# Fitting a minibinder to acireductone dioxygenase

This site on a eukaryotic acireductone dioxygenase poses a mixed chemical problem. Its strands offer backbone groups that need hydrogen-bond partners, while leucines and aromatic rings lie among acidic and basic side chains. A binder has to cover greasy surface without stranding a charge.

Target sequence: MAILQAWFMDDVPNDPQLPHQRNPKEFVSPDYLAELGVLHWKLNPEKYEDDEELEKIRADRGYNYMDLLDLCPEKVENYEQKLKNFYTEHIHADEEIRYCLEGSGYFDIRDNDDRWIRIWIKAGDLIILPAGIYHRFTLDTSNYIKLMRLFVGEPVWTAYNRPQEEHPARRNYMFNFGQKIGTPLKAH

Starting binder, 63 residues: QRPPRQDEIDAMKRAVKDSDYLYRQLQRLVAAGLNPRYRVRDSGTPYLEFREPEGNLVEVRAN

Modelled complex:
């Protein structure tokens, strides 16, 4: 029963698959993530094929598309290039819904002060990233994740690499969430 | 992966006809040119396999 773990990233430009926690560590609460538009649920991943909680989320939000994706070195051609592609900072026009069934990985998001927050997704974590939030993905050093991906209707997979300040989804994101958190470092 | 022939598409339609979800997804994937293929796991679970536009090989299952 682990709560979703997230932290502000350090600025060390080494292996992206390392935790990159600051020293001292600066954890980010689920409430802070929610102010940025990030939602999460903790589900039982062993039940994913017949899970009333999952079906309620899907019904309430209209997620009528689902697929399964395994990421690991053994199954993915050009694995290192694939990870590099996932790690390019971008937005989508639609929200991104990912449910971790096995393994683990990192979703990084930008806050309103343009700081990187790293979210550690483990088996049982279902996360929704809002349309227009800058984000990226990588695996942790376990080099394995199995994800269920959800979508409303037919998936539109297009990623728009930063900068995208004029993209309609980005403008809408900033309208809805860009003013929800104060600028704590400005209090100096 | 080459596009499936019409006879292959028709055979897949018959294989998934009892799942409204798989049938709908098969039609959508064929129409989108994503060249889906019908597979059955050793457990007997049917699914469609395709490579989505980002290049990831994925499974679509009835569950």
């Amino acid at each position: 029963m682990a709560i979703l773990q997230a932290w502000f990233m350090d600025d060390v430009p080494n292996d992206p698959q390392l935790p990159h926690q600051r020293n001292p560590k600066e954890f980010v609460s689920p409430d802070y993530l929610a102010e940025l538009g990030v939602l999460h649920w903790k589900l039982n991943p062993e039940k994913y094929e017949d899970d009333e909680e999952l079906e309620k989320i899907r019904a309430d939000r209209g997620y009528n598309y689902m697929d399964l994706l395994d990421l690991c070195p053994e199954k993915v051609e050009n694995y290192e290039q694939k990870l590099k592609n996932f790690y390019t900072e971008h937005i989508h026009a639609d929200e991104e819904i990912r449910y971790c069934l096995e393994g683990s990985g990192y979703f990084d998001i930008r806050d309103n002060d343009d700081r990187w927050i790293r979210i550690w997704i483990k088996a049982g974590d279902l996360i929704i990233l809002p349309a227009g939030i800058y984000h990226r993905f990588t695996l942790d050093t376990s080099n394995y994740i199995k994800l269920m991906r959800l979508f409303v209707g037919e998936p539109v997979w297009t990623a728009y690499n930063r900068p995208q300040e004029e993209h309609p989804a980005r403008r809408n994101y900033m309208f809805n969430f860009g003013q929800k958190i104060g600028t704590p470092l400005k209090a100096h | 992966q080459r596009p499936p022939r019409q006879d292959e598409i028709d055979a897949m339609k018959r294989a998934v006809k009892d799942s409204d979800y798989l049938y709908r997804q098969l039609q959508r994937l064929v129409a989108a040119g994503l060249n889906p293929r019908y597979r059955v796991r050793d457990s007997g679970t049917p699914y469609l396999e395709f490579r989505e536009p980002e290049g990831n090989l994925v499974e679509v299952r009835a569950n």

All structures and binding effects here are computed predictions, not measurements. Each mutant is made from the current lead, initially the starting binder, and compared with it. Mutations always refer to the binder.

## 1. F50I and E52W

This pair is predicted to be very harmful. Both positions lie on the binder's second strand, where F50 grazes target Y65, and E52 packs against target R149 and W157, forming a salt bridge with the arginine. The mutant has no reliable pose. Trading that acid for a bulky ring is a plausible cause, though F50I may contribute.

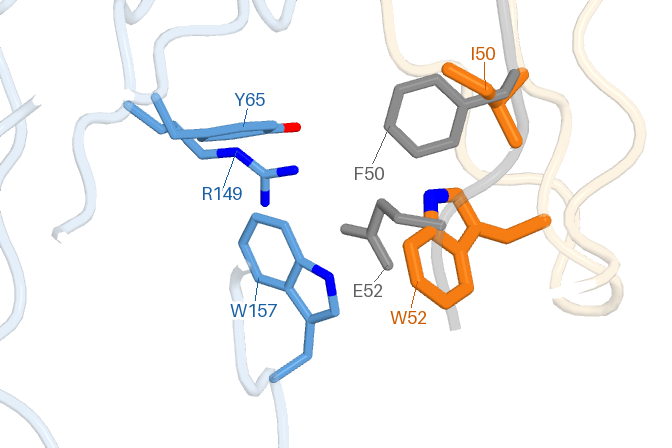
E52W and F50I overlaid on the earlier pose near target Y65, R149 and W157, with old side chains gray, new ones orange and target residues blue. Here and below, any dashes link polar atoms that lie close in one sampled model; the description keeps to bonds found in a majority of the models.

## 2. Y21F and R28Q

Together, these changes to the second helix are predicted to be harmful. In the current lead, Y21 hydrogen-bonds to the backbone of target M66, and R28 rests against target E154. Phenylalanine lacks the hydroxyl and glutamine the charge. Either loss could explain why the mutant cannot be placed with confidence.

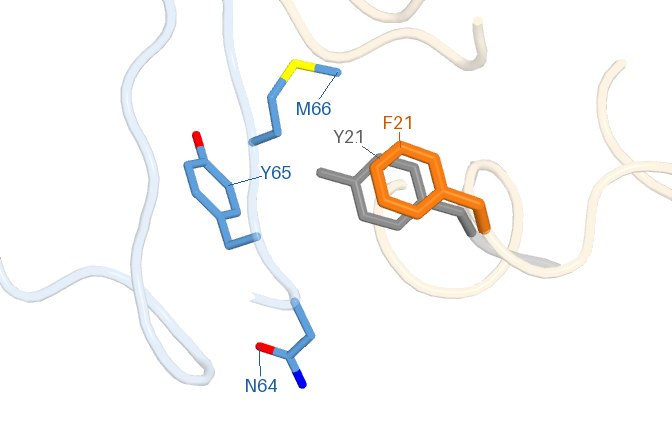
Y21F overlaid on the earlier pose beside target N64, Y65 and M66.

## 3. Y21E

On its own, Y21E is predicted to be very harmful, and no dependable pose emerges. Glutamate is shorter than tyrosine and normally cannot donate a hydrogen bond, so it probably cannot replace the link to target M66.

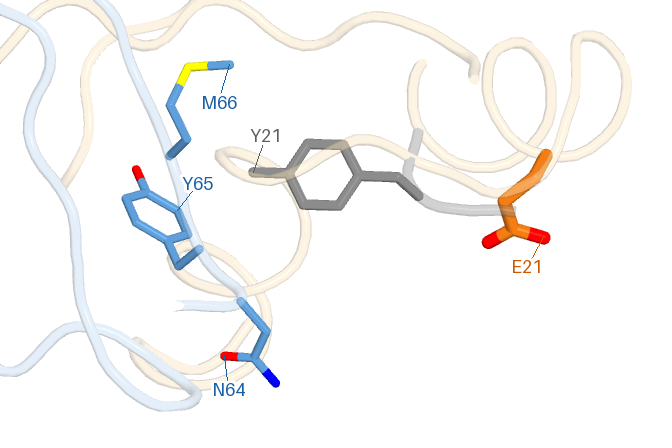
Y21E overlaid on the earlier pose, with target N64, Y65 and M66.

## 4. E52D and N56L

The prediction for this pair is strongly helpful, and it becomes the current lead. D52 keeps the salt bridge to target R149 while giving up packing on R149 and W157. On the third strand, N56 lay against target L69 and F86; L56 also reaches L71 and K82. Leucine plausibly suits this greasy patch better than an amide, although the mutations are not tested separately.

Elsewhere, binder N63 gains a hydrogen bond to target R58. Binder E54 and G55 lose their backbone bonds to target K82, and E54 leaves W157.

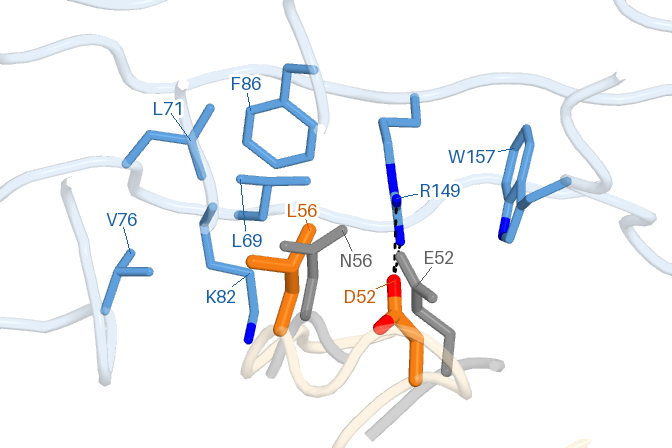
N56L and E52D among target L69, L71, V76, K82, F86, R149 and W157.

## 5. E59Q

Swapping this third-strand acid for its amide is predicted to be harmful. The backbone hydrogen bond to target L68 survives, but packing on that leucine disappears. Since the side chains are similar in shape, the contacts offer only a partial explanation.

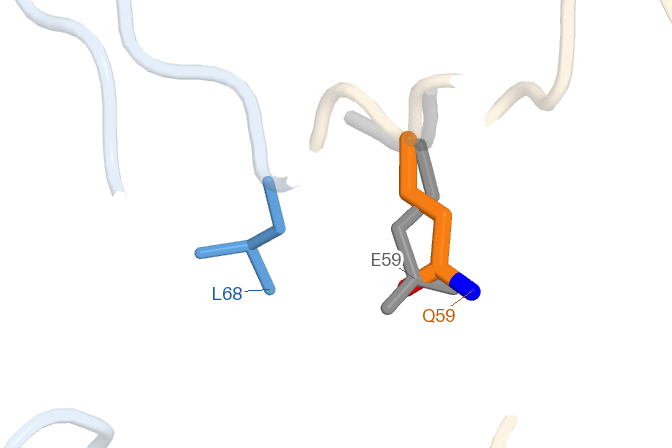
E59Q beside target L68.

## 6. E59R and R61P

These mutations are predicted to be harmless but bring no gain, so neither is kept. R59 retains the backbone bond to target L68, stops packing on it, and forms a salt bridge with target D70 while approaching the like-charged K146. In the final loop, R61 packed on target E49 and M66, whereas P61 packs on M66 and L68. Gains and losses may simply cancel.

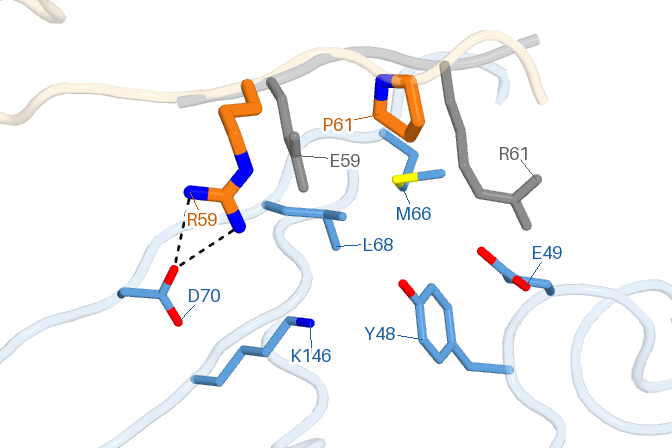
E59R and R61P with target Y48, E49, M66, L68, D70 and K146.

## 7. Q25M and V60I

A harmful effect is predicted for this pair. Helix position 25 packs on target Y65 as either glutamine or methionine. On the third strand, V60 touches target Y65 and D67, but I60 keeps only Y65. Binder R28 gains a salt bridge to target E154, apparently too little to compensate.

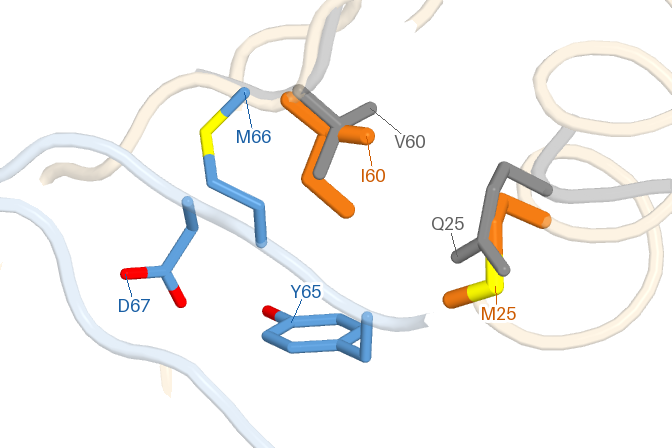
V60I and Q25M near target Y65, M66 and D67.

## 8. L56E

Here glutamate is predicted to be harmful. It forms a salt bridge with target K82 and still touches F86, but loses the leucine's packing on L69 and L71. Covering the hydrophobic patch seems to be worth more than pairing with its lysine.

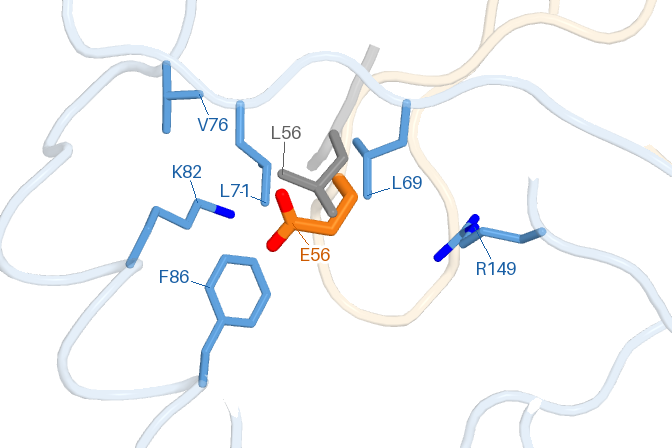
L56E among target L69, L71, V76, K82, F86 and R149.

## 9. Q25L and N63L

Introducing both leucines is predicted to be harmful. L25 only skims target Y65, where Q25 packed. At the binder's C-terminus, L63 trades a hydrogen bond to target R58 for packing on N64 and M66. Binder F50 reaches target W157, but Y21 loses its bond to the M66 backbone, which may be the costlier change.

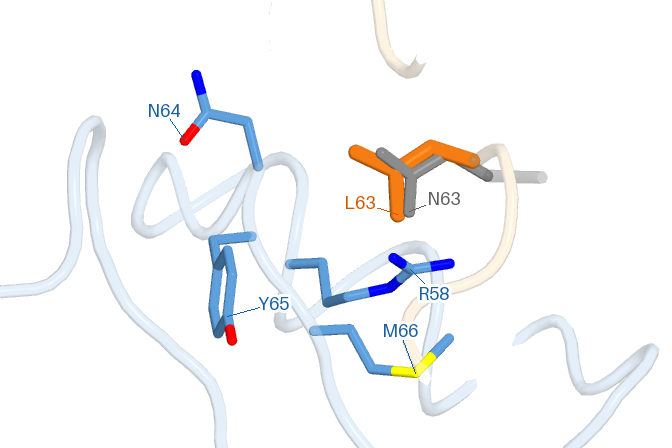
N63L near target R58, N64, Y65 and M66.

## 10. E54A

Trimming this loop residue is predicted to be harmless, and the current lead stays. Glutamate and alanine alike scarcely reach target K82, so the side chain probably contributes little.

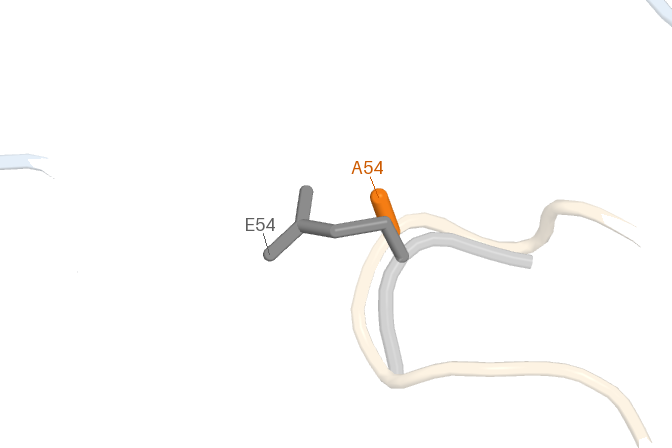
E54A, with no target residue near enough to draw.

## 11. R28L and L56E

This combination is predicted to be very harmful. It removes the arginine that packs on target E154 and P155, along with the leucine on the hydrophobic patch, and the pose becomes uncertain. L56E alone costs less, which suggests that R28 helps hold the binder in place.

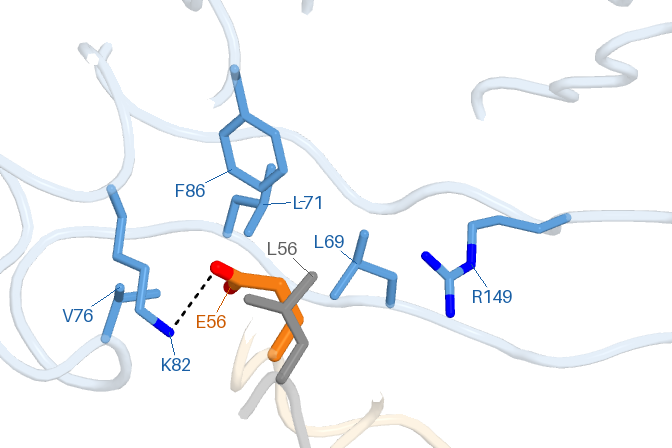
L56E with target L69, L71, V76, K82, F86 and R149.

## 12. T45V and L57I

These strand mutations are predicted to be harmless, without improving the current lead. Position 45 has no lasting target contact before or after, and position 57 only brushes target L68 and L69. Binder V60 loses its packing on target Y65 and D67 at no evident cost.

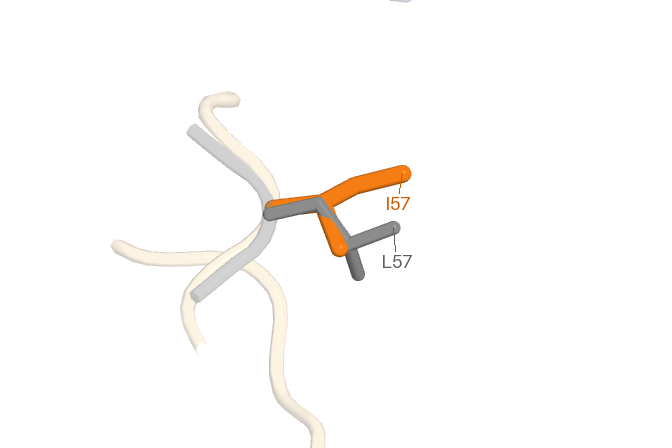
L57I, with no target residue within drawing range.

## 13. V58D and E59F

Changing these third-strand neighbours is predicted to be very harmful. In the current lead, V58 packs on target D67 and L69, while E59 pairs with the backbone of target L68. The mutant finds no convincing pose. Aspartate favors strands poorly and could repel D67, but the bulky F59 may share the blame.

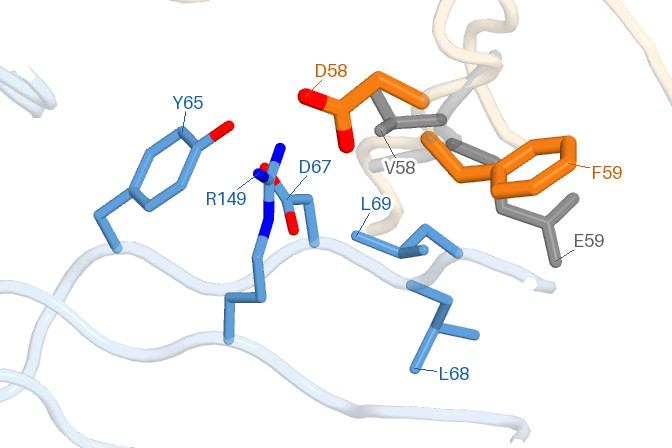
V58D and E59F overlaid on the earlier pose by target Y65, D67, L68, L69 and R149.

## 14. F50V and N63E

This pair is predicted to be helpful and becomes the current lead. V50 drops the phenylalanine's faint contact with target Y65, and E63 exchanges the hydrogen bond to target R58 for packing on N64. Binder R61 stops packing on target E49 but gains a backbone-to-backbone bond with M66. That extended strand pairing may explain the benefit, though neither mutation can be credited alone.

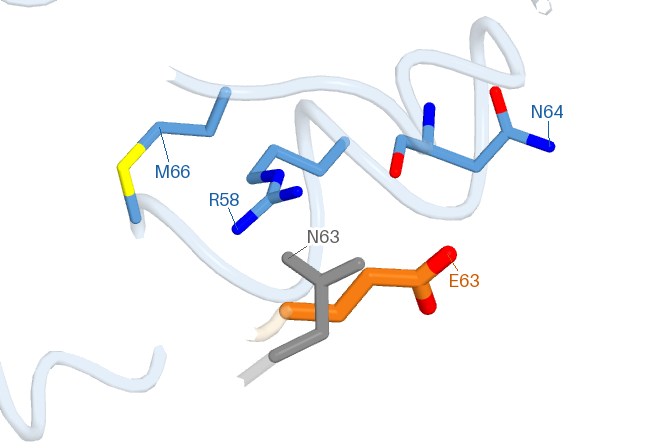
N63E beside target R58, N64 and M66.

## 15. E63R

Reversing this charge is predicted to be helpful, giving a new current lead. R63 leaves target N64 and only lightly touches Y48, E49, R58 and M66, while binder R61 gains a hydrogen bond to target Y48. With such faint direct contacts, the benefit may come from a better-seated loop.

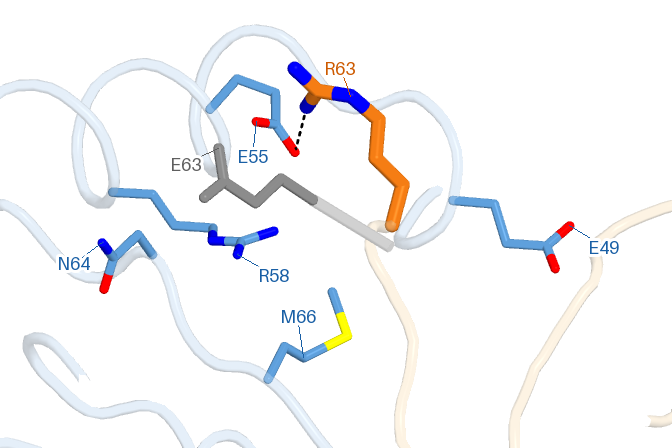
E63R near target E49, E55, R58, N64 and M66.

## What this target wants

The best design carries F50V, E52D, N56L and N63R. It has a confidently modelled interface and is predicted to bind far better than the starting binder.

Final sequence: QRPPRQDEIDAMKRAVKDSDYLYRQLQRLVAAGLNPRYRVRDSGTPYLEVRDPEGLLVEVRAR

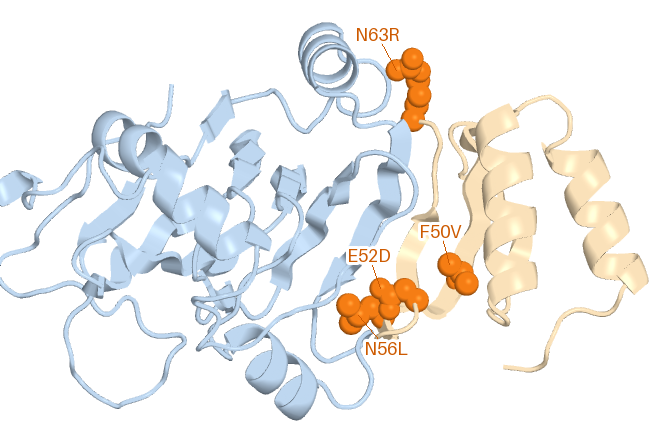
The whole final complex, with the target pale blue, the binder pale orange and side chains that differ from the start as orange spheres.

The predictions favor a binder that pairs with the target's strand, using the backbones of E59 and R61 to meet target L68 and M66. Alongside, they favor hydrophobic side chains: leucine at 56 against target L69, K82 and F86, and valine at 58 against target D67 and L69.

On the helix, the preference is for tyrosine at 21 to bond with the target M66 backbone, glutamine at 25 against target Y65, and arginine at 28 against target E154 and P155. A short acid at 52 pairs with target R149, and R61 engages target Y48 and E49. Arginine is preferred to glutamate at 63, while positions 45, 54 and 57 tolerate the changes tried.

The predictions argue against glutamate at 21 or 56, glutamine at 59, and leucine at 28. Bulk at 52 and an acid at 58 are also suspect, although each appears only alongside another mutation.